The target is a thiol:disulfide interchange protein from Weeksellaceae.

Target sequence: MKKLFFGVTLLTVIIACKKTDSPVTGNKSNDRTEVSPDPEGKVKDFEKALPVLNEDKVAELLKTKDNDTLYVTNFFATWCGPCMIEIPYFKQEMEKMKGEKVKFTFVSVDQPDDWDTKVKEFGNIQGLSSQIVLFDMTKASPEFAKNNTKSWQGDAIPFTRITKGNQVDEKVGTLSHEEMQSKLKAFK

The starting design is a 66-residue minibinder: NEELFQEARKLLRKDPEEFLKKYPKYLTEEERKELEEIVKSGDGKKVIYFQLAPGFLDRLRERVAQ

Predicted starting complex, target first:
């Protein structure tokens, strides 16, 4: 019969991560020395708080830049199944591109109540904590996506924008690994 | 009808209370109740999380096209 029924059990472990409902919802942007004394989170307490970006700072991430760095910006949420499918592909490409002039940024649009719990834990488990930033979509202008992207309307995730100099490519929806590789190679 | 779908999705983000008046037939009973609760709470900006829910926009497009 089908192998990997064990894998189905592992998927339920992901769901069980919700049981760690910390009553502390503090937003922290400081270094690790000012981290909350929440004893339940101590395994990863030394990770500093994820940066919170307002609309202008996220627009700056998306803006084309006059340099030769490749910028990859992905919008996701921890509850977004399609987002979770493509994240491993990004991690593989990030590993292949170590030492290259490339910057990957993952913008969480999770609700602020989940930032210090679900998103922080996701970053720790995935080893992405230094590439994740937080964005409260309820504070974005209705025109944010129209003003800062070619194809995105700001109401669907995942969304990926890739820039180098004035070259831009985008995807609304999940990237297959092959699509992702093809898009990244087109900038080289 | 793609034009109607785009109008509906923009209205939902801009004015969810008006969406509920104009296009309630495009929501399931559960979706309508969830949206009504968002409007009633006064946290109308949280409608973005309702729109971002997996598959919602695809379902809206299909329902509008019927």
């Amino acid at each position: 019969m089908k192998k990997l029924f064990f894998g189905v059990t592992l998927l339920t472990v992901i769901i069980a991560c919700k049981k760690t409902d910390s009553p502390v919802t503090g937003n922290k942007s400081n270094d690790r020395t000012e981290v909350s004394p929440d004893p339940e989170g101590k395994v990863k307490d030394f990770e500093k708080a994820l940066p919170v970006l307002n609309e202008d700072k996220v627009a700056e991430l998306l803006k084309t830049k006059d340099n030769d760095t490749l910028y990859v910006t992905n919008f996701f949420a921890t509850w977004c199944g399609p987002c979770m499918i493509e994240i491993p592909y990004f991690k593989q490409e990030m590993e292949k591109m170590k030492g290259e002039k490339v910057k990957f940024t993952f913008v969480s649009v999770d609700q602020p109540d989940d930032w210090d719990t679900k998103v922080k834990e996701f970053g720790n488990i995935q080893g992405l904590s230094s590439q994740i930033v937080l964005f409260d979509m309820t504070k974005a202008s209705p025109e944010f996506a129209k003003n800062n992207t070619k194809s995105w309307q700001g109401d669907a995730i995942p969304f990926t924008r890739i820039t180098k100099g004035n070259q831009v490519d985008e995807k609304v929806g999940t990237l297959s690994h092959e699509e992702m590789q093809s898009k990244l190679k087109a900038f080289k | 009808n793609e034009e109607l779908f785009q109008e509906a999705r923009k209205l939902l983000r801009k004015d969810p209370e008006e969406f509920l008046k104009k296009y309630p037939k495009y929501l399931t009973e559960e979706e309508r109740k969830e949206l009504e609760e968002i409007v009633k709470s006064g946290d109308g900006k949280k409608v973005i999380y309702f729109q971002l829910a997996p598959g919602f926009l695809d379902r809206l497009r299909e329902r509008v096209a019927q």

The site consists mostly of loops. It takes in target W79, beside the paired cysteines, and the stretches V109 to P112, D136 to T138 and Q153 to I157. The binder meets it mainly through helix 4. All structures and binding effects here are inferred by computation, and none is observed in an experiment.

The first mutant is Q51K, in helix 4, where the glutamine rests against target D155. It is predicted to bind far worse than the start, and it cannot be placed reliably on the target. A nearby aspartate is apparently not enough to make lysine welcome, perhaps because the charged group would have to shed water.

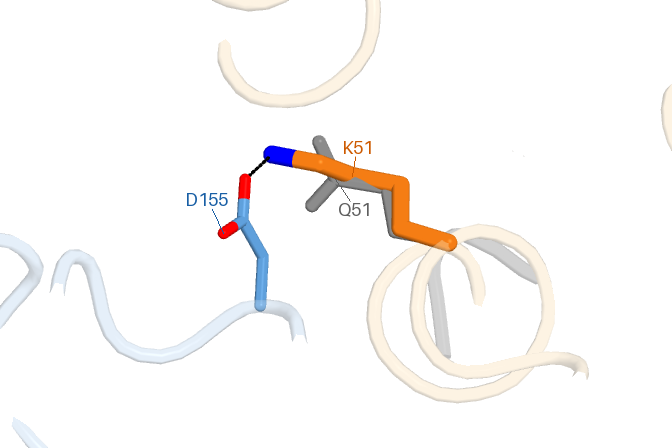
Q51K beside target D155, with the old side chain gray, the new one orange and target residues blue. Dashes in these pictures mark polar contacts in a single prediction; only those that persist from model to model count as bonds in the text.

I48Y changes a helix 4 isoleucine that lies against target M137 and D155. Predicted binding is far worse, with no dependable arrangement of the complex. The tyrosine ring may be too bulky for this space.

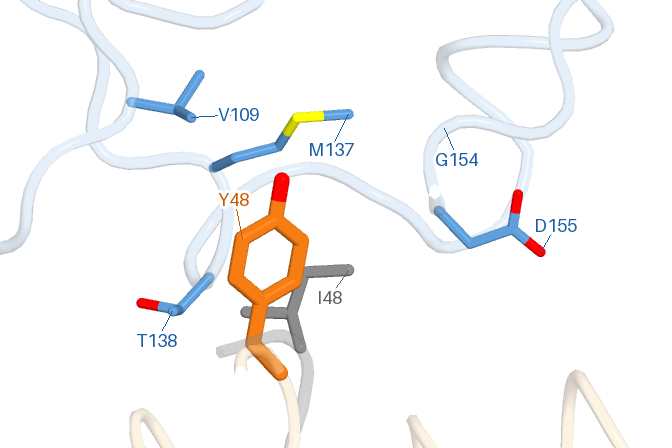
I48Y with target V109, M137, T138, G154 and D155.

Q51M replaces the glutamine next to target D155. This mutant is predicted to bind better and becomes the running best. Methionine touches the same residue, so the contacts alone do not explain the gain. A flexible, uncharged chain may fit here at a lower cost in lost hydration than an amide or an amine.

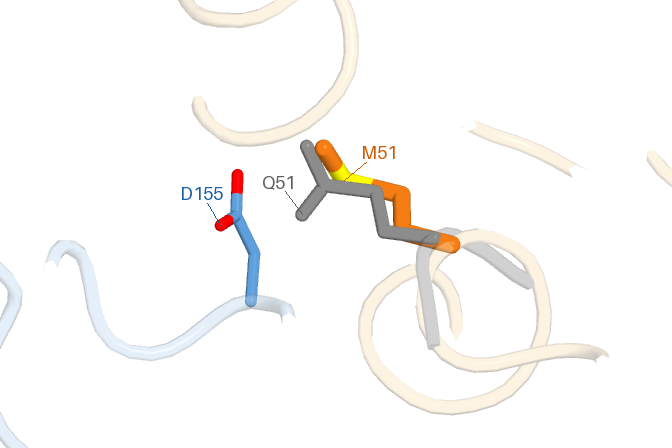
Q51M beside target D155.

With M51 carried forward, the next mutant combines I48A, L52I and A53S. Binder I48 contacts target M137 and D155; L52, also in helix 4, contacts target W79, D155, A156 and I157; and A53, in the following loop, grazes W79. The mutant is predicted to bind far worse, and its placement is uncertain. Lost bulk at 48 or altered branching at 52 could loosen the nonpolar contact, but neither is isolated.

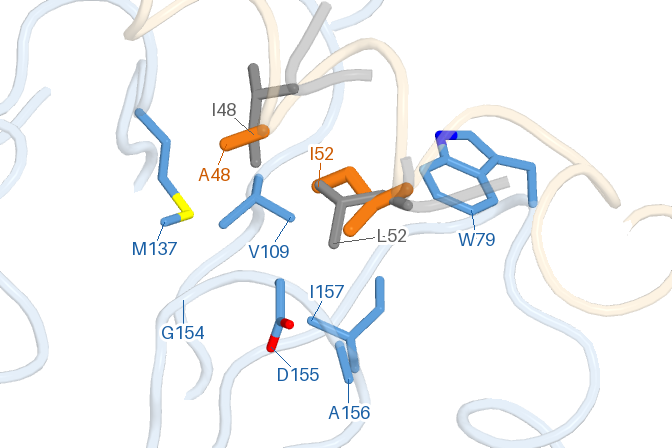
L52I and I48A among target W79, M137, D155 and I157.

Y49F, L52M and L57K come together. In the running best, Y49 lies against target Q111 and T138 and hydrogen bonds to D136, L52 reaches target W79 and D155 to I157, and L57 in helix 5 meets target D155. Binding is predicted to be far worse, and no convincing complex emerges. Phenylalanine lacks the hydrogen-bonding hydroxyl and lysine puts charge in a leucine's place, though the blame cannot be divided among the three.

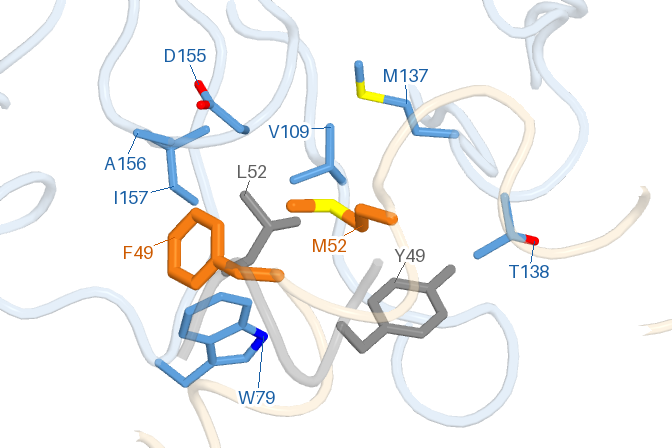
Y49F and L52M with target W79, V109, T138 and D155.

R13N, Y49Q and A53K alter a helix 1 arginine that skims target Q153 to D155, the tyrosine by target Q111, D136 and T138, and the alanine near target W79. The prediction is far worse binding, without a trustworthy position. Y49 has the firmest contacts of the three, which makes the loss of its ring a plausible cause.

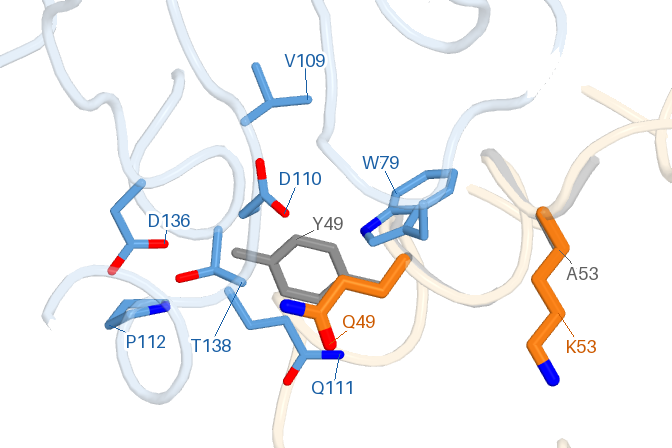
Y49Q and A53K, overlaid on the earlier design's pose, with target W79, Q111, D136 and T138.

Q6E joins I48A and L52I. Binder Q6, in helix 1, only brushes target Q153 in the running best, while I48 and L52 together cover target W79, M137 and D155 to I157. This mutant is predicted to bind far worse and has no settled placement. The pair at 48 and 52 now appears in two large losses, which casts suspicion on it without clearing Q6E.

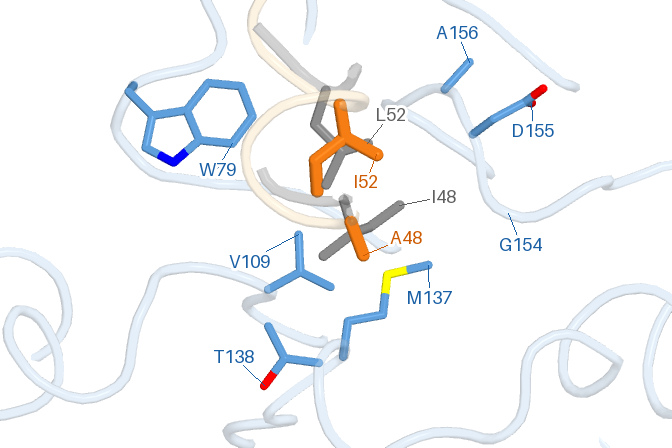
L52I and I48A near target W79, V109, M137 and D155.

L52S alone replaces the leucine that meets target W79, D155, A156 and I157. It is predicted to bind far worse, leaving the bound geometry unclear. Small, polar serine probably cannot cover the tryptophan and isoleucine surfaces as a large nonpolar chain does.

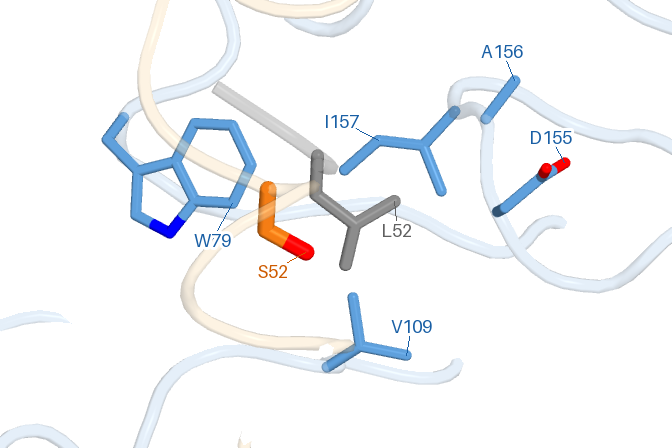
L52S with target W79, V109, D155, A156 and I157.

The next mutant carries R13D, K45Q and I48F. Binder R13 lightly touches target Q153 to D155, K45 in helix 4 leans on target T138, and I48 meets target M137 and D155. Predicted binding is far worse, and the complex is poorly defined. A ring at 48 may crowd the site, as suspected for tyrosine, and the new aspartate may repel target D155; the effects cannot be separated.

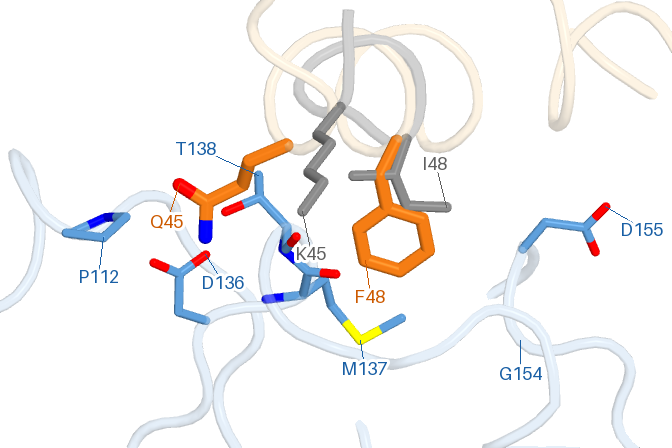
I48F and K45Q, overlaid on the earlier design's pose, with target M137, T138 and D155.

M51Y exchanges the methionine against target D155 for an aromatic residue. The mutant is predicted to bind far worse, with no reliable contacts to read. Taken with lysine, this suggests that position 51 suits a chain that is both slender and neutral.

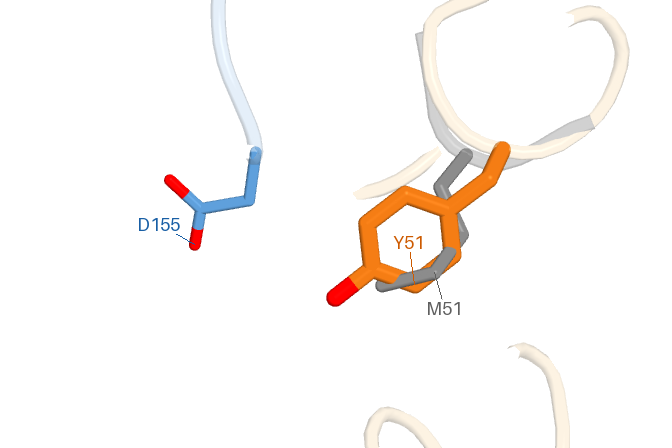
M51Y beside target D155.

M51R, P54F and L57E change two residues that contact target D155, along with the loop proline that rests on target W79. Far worse binding is predicted, and the binder's position is unresolved. Arginine brings charge back to 51, glutamate sits near a like charge, and removing proline may loosen the loop. Any of these could contribute.

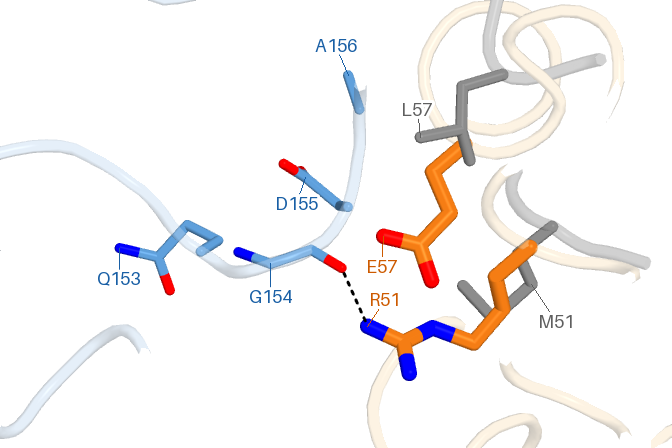
L57E and M51R with target Q153, G154, D155 and A156.

A53Y enlarges the loop alanine that grazes target W79. It is predicted to bind better, so the running best now holds M51 and Y53. The tyrosine still makes only glancing contact with W79, which leaves the improvement unexplained.

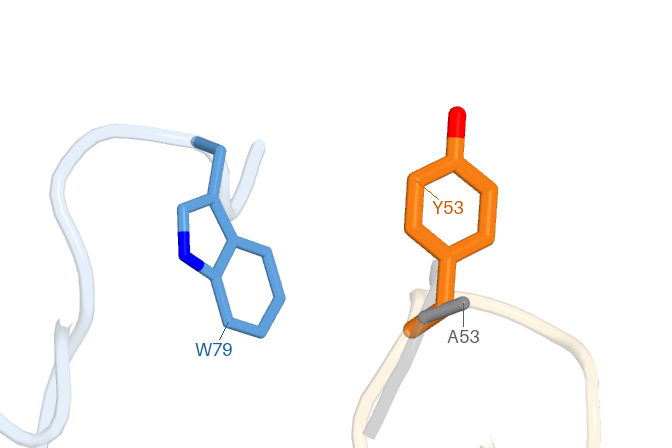
A53Y beside target W79.

R9E, L52V and Y53L follow. Binder R9, in helix 1, lies along target Q153 and forms a salt bridge with D155; L52 now contacts target D155, A156 and I157; and Y53 brushes target W79. The combination is predicted to bind far worse and yields no credible placement. Reversing the charge opposite D155 is a likely cause, although shortening 52 or losing the ring at 53 may also matter.

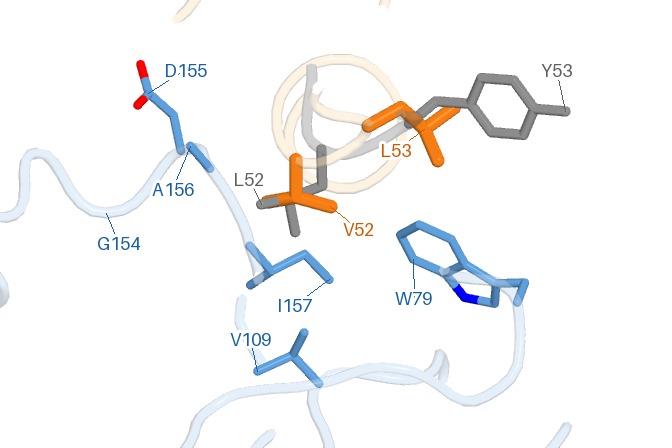
L52V and Y53L, overlaid on the earlier design's pose, with target W79, D155, A156 and I157.

E7K, A8M and L52M change two helix 1 residues without lasting target contact and the leucine on target D155, A156 and I157. This mutant is predicted to bind better, and all three mutations enter the running best. K7 and M8 still make no consistent contact, while M52 touches target W79, V109, D155 and I157. Its longer, unbranched chain may reach the nonpolar surface more easily. Credit remains uncertain, since L52M is not tested alone and also appears in the poor combination with Y49F and L57K.

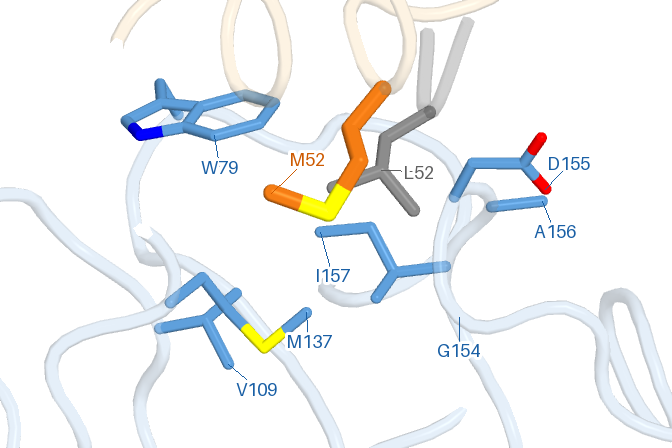
L52M among target W79, V109, M137, D155 and I157.

K46H replaces a helix 4 lysine that only skims target Q111 and T138. Binding is predicted to be far worse. H46 settles against T138 and binder M52 gains target M137, but binder K45 loses T138 and I48 loses M137. The histidine may shift the helix, trading established contacts for less useful ones.

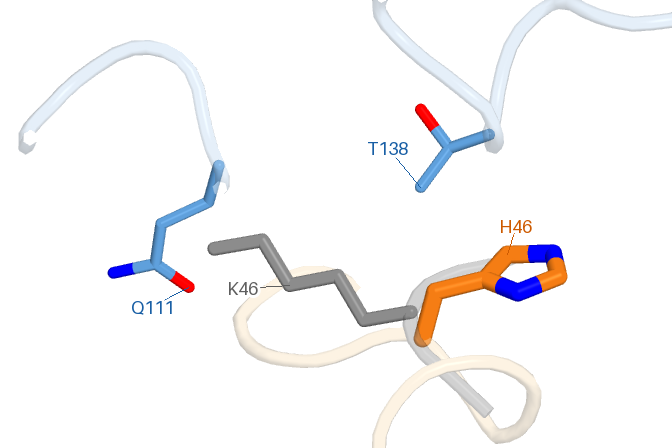
K46H with target Q111 and T138.

R9M removes the arginine that contacts target Q153 and pairs with D155. The mutant is predicted to bind far worse, and no dependable complex is found. Methionine offers a long chain but no charge, so the salt bridge probably matters, in agreement with the mutant containing R9E.

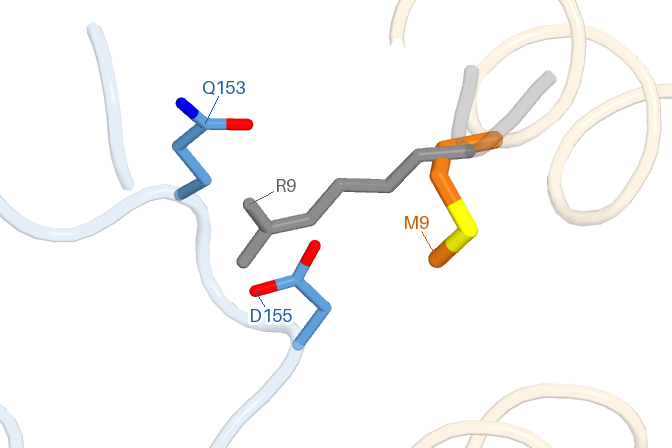
R9M with target Q153 and D155.

K45R swaps the lysine on target T138 for another positive residue. It is predicted to bind worse. R45 keeps the T138 contact and binder M52 gains target M137, so the contacts do not account for the loss. The broader guanidinium group may simply fit less well.

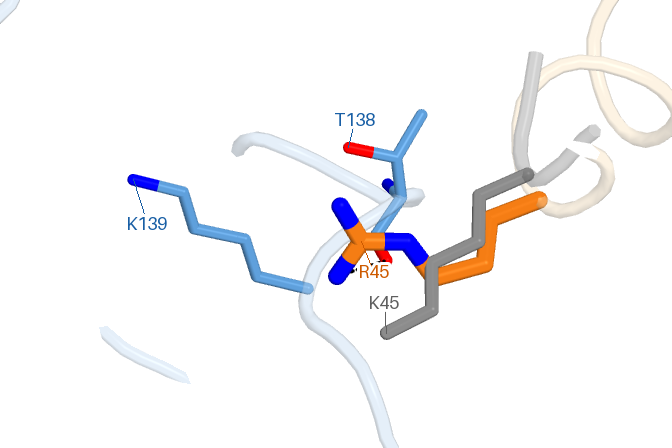
K45R with target T138 and K139.

The best design overall carries E7K, A8M, Q51M, L52M and A53Y. It is predicted to bind far better than the start, and its interface is modelled with confidence.

Final sequence: NEELFQKMRKLLRKDPEEFLKKYPKYLTEEERKELEEIVKSGDGKKVIYFMMYPGFLDRLRERVAQ

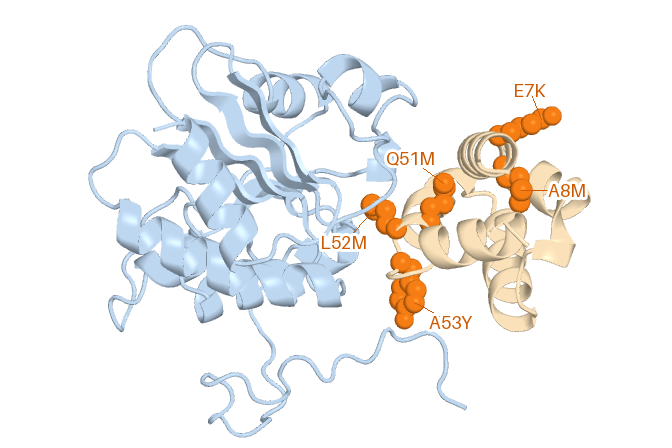
The final complex, with the target pale blue, the binder pale orange and the side chains that differ from the start as orange spheres.

The predictions favor a binder that surrounds target D155 with nonpolar side chains at 48, 51, 52 and 57 and answers its charge with arginine at 9. They prefer isoleucine at 48 against target M137, slender and neutral methionine at 51, and a long nonpolar chain at 52, where methionine reaches target W79, V109 and I157. Tyrosine at 53 helps for reasons the contacts do not show. Around this center, binder Q6 hydrogen bonds to target Q153, Y49 covers target Q111 and T138, and P54 meets target W79 and P82, though these positions, like 57, are changed only in combinations. Lysine is preferred to arginine at 45 and to histidine at 46. The predictions argue against rings at 48 or 51, positive charge at 51, a small polar residue at 52, and loss of the positive charge at 9.